Client: What is the target?

Consultant: A bacterial protein, or one domain of it, annotated as containing an AMP-activated protein kinase glycogen-binding domain. The site spans strands and neighboring loops.

Client: My binder is an antibody Fv, numbered sequentially along each chain.

Target: MATHNAGKKKVVFSCKANPGDEVFIAGSFNDWEPAAIPLVDEKGDGNFQKTLFLPKGRHEYKFVINGVWSLDTSCPEWTSNGMGSLNSVIDVQ

Starting design: VH: QVQLQQSGAELVRPGTSVKVSCKASGYNFTESSIEWIKQRPGQGLEWIGVILPLIGRTNYNEKFRVKATLTADKSSSTAYMQLSSLTSDDSAVYFCARIEDGYWGQGTLVTVSA VL: DIVMTQAAPSVPVTPGESVSISCRSSKSLLRSDGETYLFWFLQRPGQSPQVLIYRASNRHSGVPDRFSGSGSGTAFTLRISRVEAEDVGVYYCMQDYTRRKTFGSGTRLEIK

Structure prediction before any mutation:
Amino acid sequence: MATHNAGKKKVVFSCKANPGDEVFIAGSFNDWEPAAIPLVDEKGDGNFQKTLFLPKGRHEYKFVINGVWSLDTSCPEWTSNGMGSLNSVIDVQ
Amino acid sequence: QVQLQQSGAELVRPGTSVKVSCKASGYNFTESSIEWIKQRPGQGLEWIGVILPLIGRTNYNEKFRVKATLTADKSSSTAYMQLSSLTSDDSAVYFCARIEDGYWGQGTLVTVSA
Amino acid sequence: DIVMTQAAPSVPVTPGESVSISCRSSKSLLRSDGETYLFWFLQRPGQSPQVLIYRASNRHSGVPDRFSGSGSGTAFTLRISRVEAEDVGVYYCMQDYTRRKTFGSGTRLEIK
């Protein structure tokens, strides 16, 4: 039986958008696939969430909202991706 | 073409303040951050700090946290650095840049003279 | 802060020769993503710095293949083969491992 959470930490990602929007997260942890990891607005009020289990260390990511890449403005750290845009940065402790 | 155009040279007295501007063009101003770098004549580069214009968030080198104030005006696509309580040690060329992306302003010479 | 050390303040070179410029960091620049957060810049006389190498070994767009970066951990080398007159200037290493970027003191390449 796989212990998929061994050595990983729980991280909750939240994104404010409009009800009915299609919201995903993409990052170093999923090879930047833009439509693989959906966030869910369970209450229909535009608060989209997703829990991921990530290894300790640095991860880069963005949200994809209706096909448009966006920084996580609630995340205090960001970096240039060397390609003319920015990624949000989380350092999982 | 991405350009960062800085304001002109400043000759100022000790104890005063100066504000250097950095006007961005050729890209969406809120999709990148702007960094500031100090270079004294004939010397190396010191990173001052960074501003994310999208939300006005800043991060400073502790050495400059009191000396420098970084701001941005999204409507004019312009970043600013204000230097306060000027001394002769502040005489330098100051660059704005998107460092890793390879876009640097031309530099602004600040000379602090009694 | 991470201290970046460039031990050689200058290196004279004859055009057509090869040269290496060294840089050391006080801490490893390798992150858990497998990337090494070291950059190389050239500042030609009277100009702003320009990026040459990102993430230790990748040439920035438009940089000739005679420039190469190598190294990992705490020790890094910029190699310039077949040096040309246009290569004159000061070469800086920089770390972007922390959100507080720091630069080496620079190595001036001088044509003899």

Consultant: The heavy chain gathers around target W78, and light CDR-L1 faces target R58 and E60. All structures and binding effects here are computed, not measured.

Client: The first candidate has heavy D to N at position 101 and light D to E at position 33. D101 hydrogen-bonds to target S80, while D33 salt-bridges target R58 near E60. What affinity change is expected?

Consultant: A decrease. No reliable pose emerges, and either conservative substitution could be responsible.

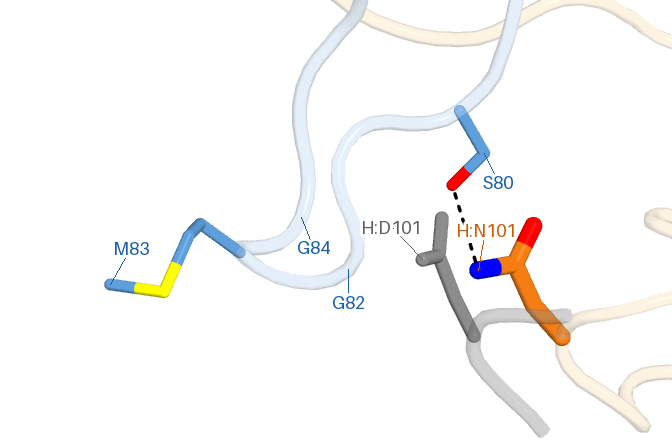
Heavy D to N at position 101 near target S80 and G82, with old side chains gray, new ones orange and target residues blue. In every panel, a dashed line is a polar contact in that particular model; the text counts only contacts that most of the models share.

Client: Next are heavy L to N at position 52, heavy R to Y at position 57 and light Y to W at position 37. L52 touches target L71 and W78; R57 bonds to target C75's backbone and touches P76 and W78; Y37 hydrogen-bonds to target R58 and E60. Tighter, looser or the same?

Consultant: Looser, by prediction, with an uncertain pose. Several contacts are disturbed together, so none can be singled out.

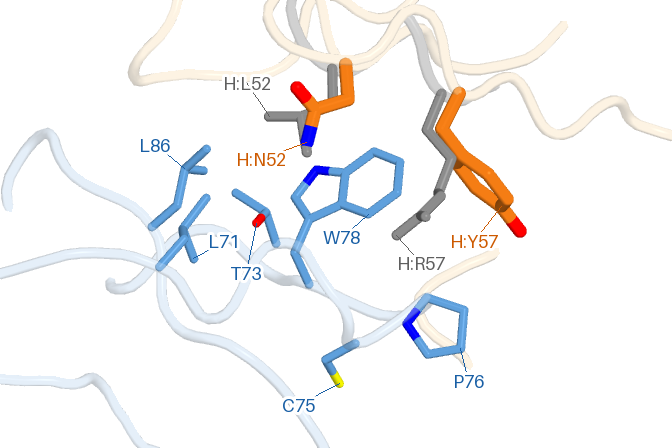
Heavy L to N at position 52 and R to Y at position 57, overlaid on the earlier pose near target L71, C75 and W78.

Client: Take light Y to W at position 37 alone. True or false: it is predicted to bind less tightly than the incumbent.

Consultant: True, and the pose is unsettled. Tryptophan's broad ring may fit poorly beside target R58 and E60, and it lacks tyrosine's hydroxyl.

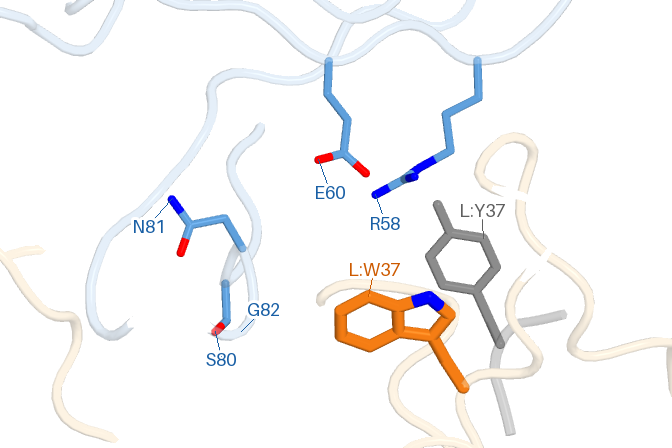
Light Y to W at position 37 near target R58 and E60.

Client: Heavy I55 rests against target T73. Is I to Y at position 55 likely to strengthen binding?

Consultant: No, it is predicted to weaken it. Without a dependable pose, I can only suggest that a ring is too bulky against this loop.

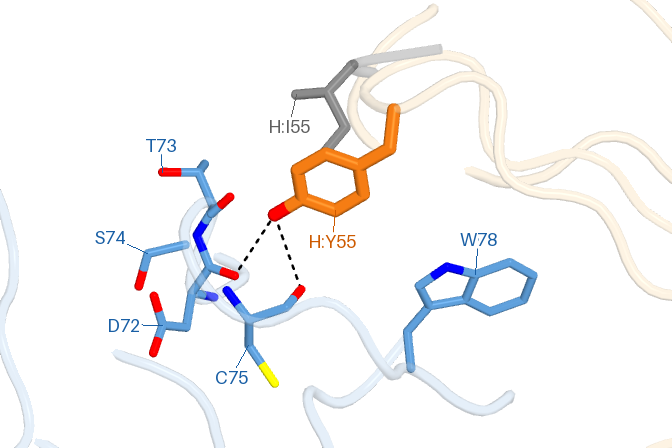
Heavy I to Y at position 55 near target T73 and S74.

Client: Heavy R98 only grazes target G84. Does R to P at position 98 improve or worsen predicted binding?

Consultant: It worsens it, leaving the pose doubtful. So slight a contact explains little; proline may distort the base of CDR-H3.

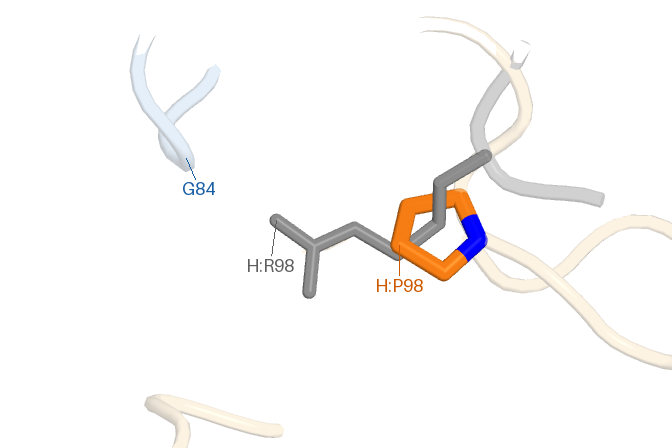
Heavy R to P at position 98 near target G84.

Client: Heavy S33 touches and hydrogen-bonds to target W78. Is binding preserved with S to L at position 33?

Consultant: No, predicted binding falls, with no convincing pose. Leucine cannot make that hydrogen bond and may crowd the ring.

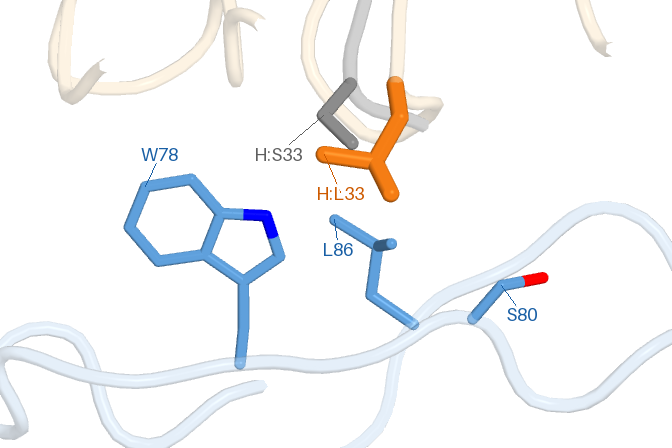
Heavy S to L at position 33 near target W78.

Client: What change is expected from light D to G at position 33, the aspartate that pairs with target R58?

Consultant: None to speak of, so the incumbent stays. Glycine makes no lasting contact, light S32 loses its bond to target R58's backbone, and light R99 gains contact with target E77. Perhaps repulsion from target E60 offsets the salt bridge's value.

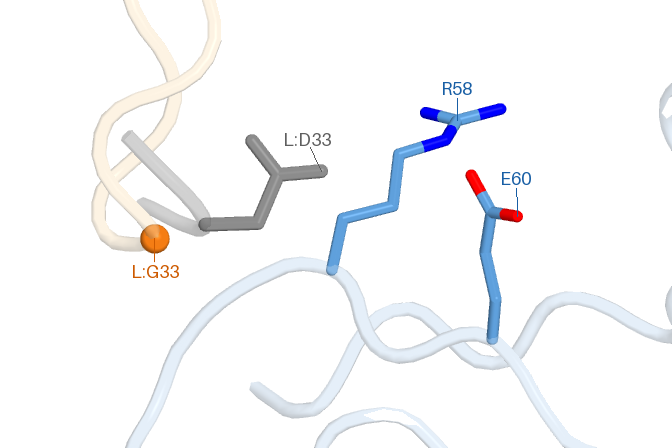
Light D to G at position 33 near target R58 and E60.

Client: Now heavy L to W at position 52, light R to Q at position 31 and light S to T at position 32. L52 touches target L71 and W78, R31 lies against target R58 and salt-bridges D91, and S32 bonds to target R58's backbone. Your verdict?

Consultant: Predicted looser, with no trustworthy pose. Tryptophan could overfill the space by target W78, but the light substitutions may matter too.

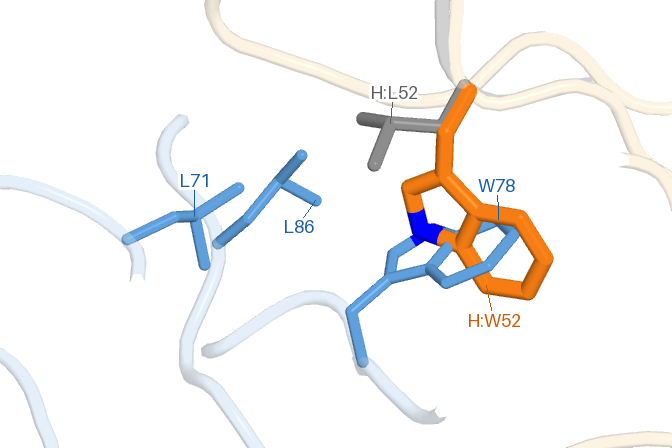
Heavy L to W at position 52, overlaid on the earlier pose near target L71 and W78.

Client: Consider light R to H at position 31 with light Y to W at position 97. R31 sits by target R58 and D91; Y97 has no stable contact. True or false: predicted binding is weaker.

Consultant: False; it is tighter, and this becomes the incumbent. H31 keeps touching target R58 but loses the salt bridge, and W97 has no stable contact either. Light S32 gains target G57, while heavy L54 eases off target T73. Removing a positive charge beside R58 may help, though neither substitution is isolated.

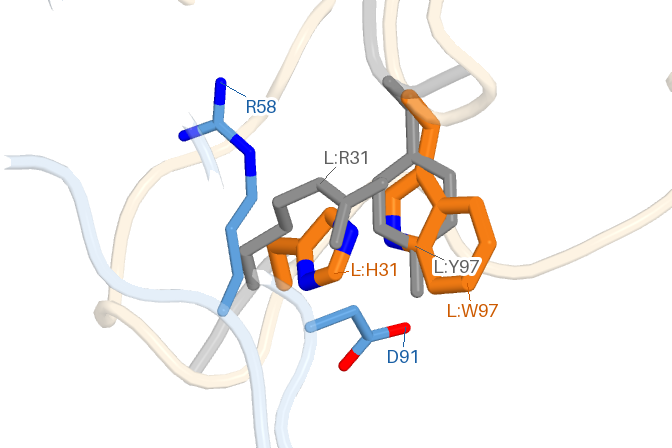
Light R to H at position 31 and Y to W at position 97 near target R58 and D91.

Client: Light R99 touches target E77 and T79, bonds to W78's backbone and lies near R58. Is R to L at position 99 likely to strengthen binding?

Consultant: Yes, by prediction, and it is carried forward. Leucine settles against target W78, and heavy E100 gains a hydrogen bond to target T79. Nonpolar contact and less repulsion from R58 plausibly outweigh the lost bond.

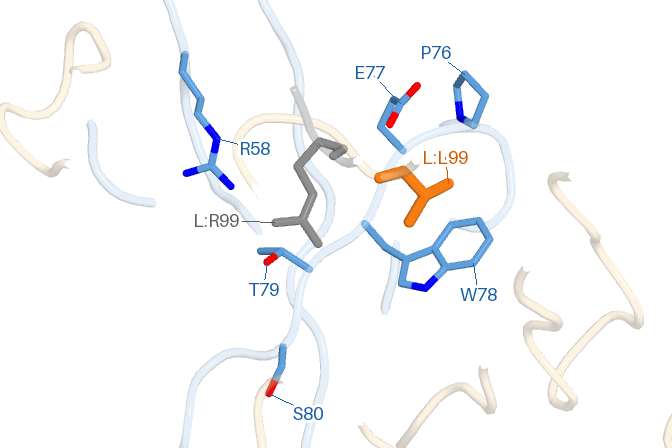
Light R to L at position 99 near target R58, E77 and W78.

Client: Light H31 touches target R58, and light D33 salt-bridges it. Do H to Y at position 31 and D to N at position 33 improve or worsen things?

Consultant: Neither; the prediction is neutral and the incumbent stays. Y31 touches target G57 and R58 and hydrogen-bonds to D91, but N33 only brushes R58 and light S32 leaves G57. Gains and losses seem to cancel.

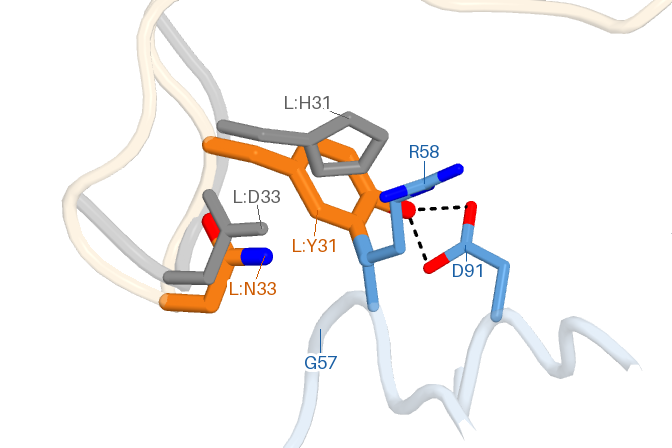
Light H to Y at position 31 and D to N at position 33 near target G57, R58 and D91.

Client: Heavy L54 and R98 just brush target T73 and G84, respectively. Is binding preserved with L to Y at position 54 and R to G at position 98?

Consultant: No, predicted binding drops sharply and the pose is unresolved. Those faint contacts do not explain it, though R98, replaced in both candidates that lose ground at this position, may support its loop.

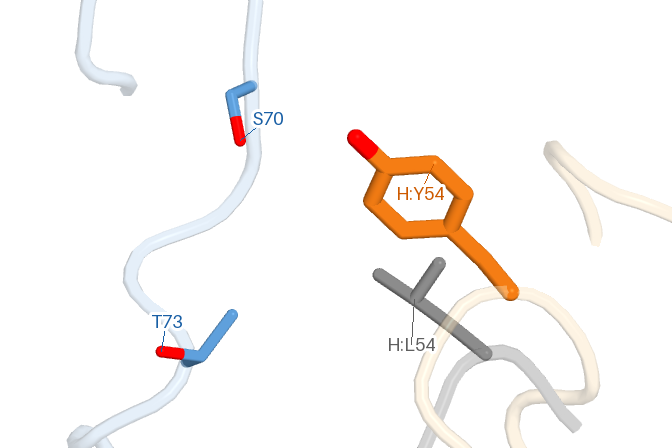
Heavy L to Y at position 54 near target S70 and T73.

Client: Next, heavy D to I at position 101, light Y to R at position 37 and light L to Y at position 99. The old residues bond to target S80, bond to R58 and touch W78, respectively. What change is expected?

Consultant: A large decrease, without a credible pose. Isoleucine cannot bond to S80 through its side chain, and tyrosine may crowd W78, but blame cannot be assigned.

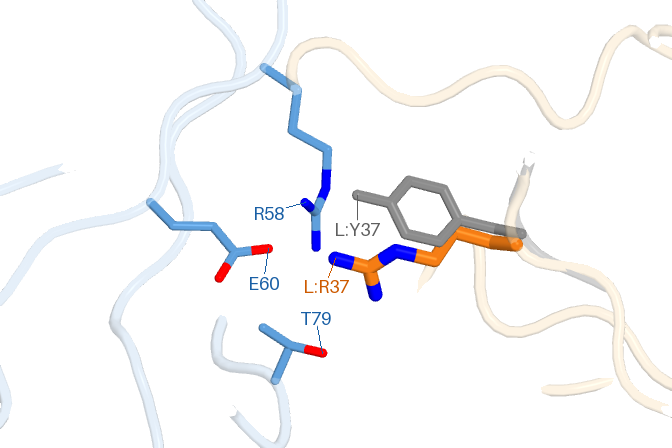
Light Y to R at position 37, overlaid on the earlier pose near target R58, E60 and T79.

Client: Heavy I55 touches target T73; light S32 touches target G57 and bonds to R58's backbone. What is the verdict on I to V at position 55 with S to N at position 32?

Consultant: Looser, as modelled. V55 still touches T73, and N32 keeps the bond but loses G57. Either may fit less snugly.

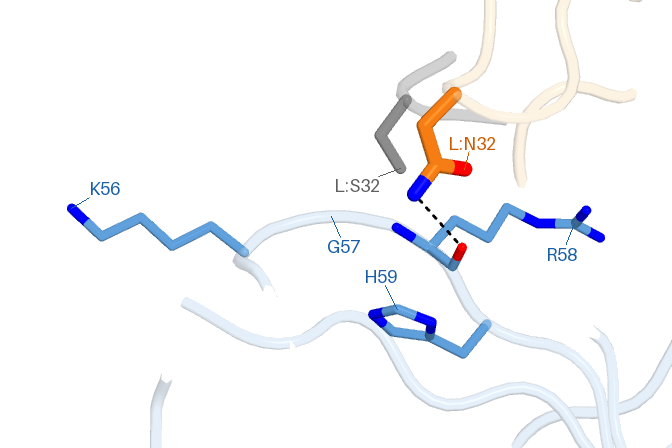
Light S to N at position 32 near target G57 and R58.

Client: Take heavy S to A at position 32, light S to G at position 32 and light L to V at position 99. Heavy S32 grazes target L86, light S32 meets G57 and R58, and L99 touches W78. True or false: predicted binding is weaker.

Consultant: True, by a wide margin, and the pose is uncertain. All three side chains shrink, possibly giving up contact, but their effects are inseparable.

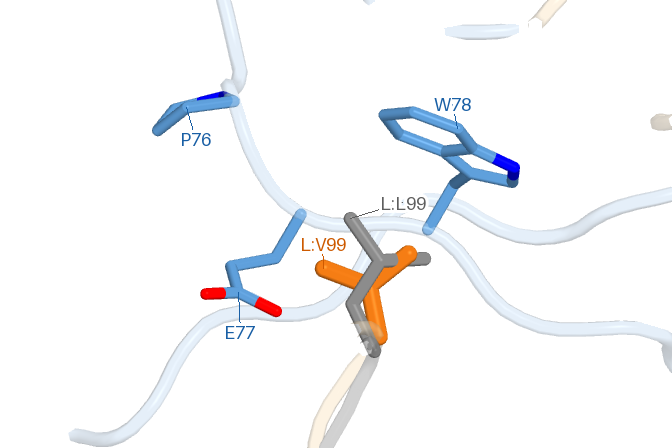
Light L to V at position 99 near target E77 and W78.

Client: Combine light H to Y at position 31, D to N at position 33 and Y to R at position 37. All three old residues contact target R58. Is stronger binding likely?

Consultant: Yes, predicted binding is far stronger, making this the incumbent. R37 salt-bridges target E60 and hydrogen-bonds to T79, which heavy E100 releases. Y31 bonds to target R58 and touches E60 and V89, while N33 meets target S28. Light S32 trades target G57 for H59 and further backbone bonds to K56 and R58.

The substitutions at 31 and 33 were neutral as a pair, so R37 makes the difference here, probably by complementing E60. Its earlier appearance came with D33 still present and different companion substitutions, so its benefit may depend on context.

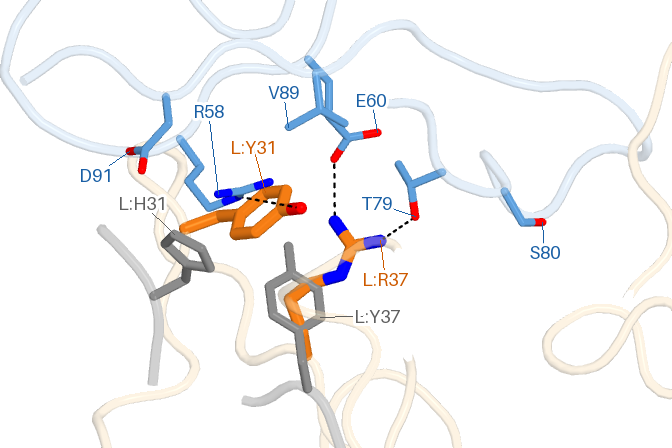
Light H to Y at position 31 and Y to R at position 37 near target R58, E60, T79 and V89.

Client: Which design is best overall?

Consultant: That one, predicted to bind far better than the start, with a confidently modelled interface. It carries light Y31, N33, R37, W97 and L99, and an unchanged heavy chain.

Final design: VH: QVQLQQSGAELVRPGTSVKVSCKASGYNFTESSIEWIKQRPGQGLEWIGVILPLIGRTNYNEKFRVKATLTADKSSSTAYMQLSSLTSDDSAVYFCARIEDGYWGQGTLVTVSA VL: DIVMTQAAPSVPVTPGESVSISCRSSKSLLYSNGETRLFWFLQRPGQSPQVLIYRASNRHSGVPDRFSGSGSGTAFTLRISRVEAEDVGVYYCMQDWTLRKTFGSGTRLEIK

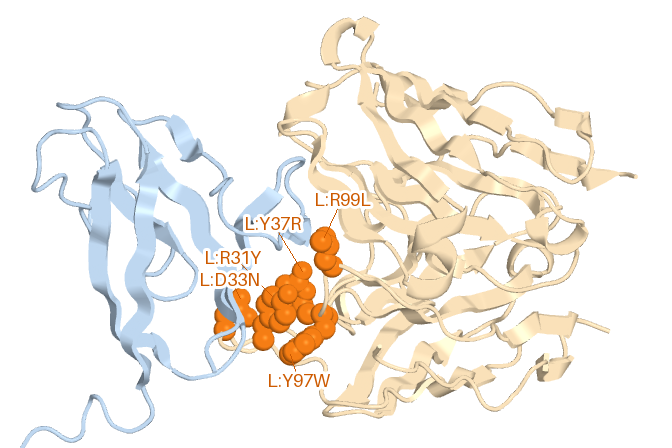
The whole final complex, with the target pale blue, the binder pale orange and side chains that differ from the start as orange spheres.

Client: So what does this target want?

Consultant: Around target W78, the predictions favor small, polar heavy S33, aliphatic heavy V50 and L52 and light L99, and heavy R57, which also bonds to the neighboring backbone. They favor keeping heavy I55 against target T73 and heavy D101 bonded to S80.

At target R58, they favor uncharged neighbors: light Y31, backbone-bonding S32 and W97, which touches it in the final model. In that setting, target E60 suits a positive partner at light 37, and the salt bridge from light 33 appears dispensable.

They disfavor leucine at heavy 33, tyrosine at heavy 55, proline at heavy 98 and tryptophan at light 37.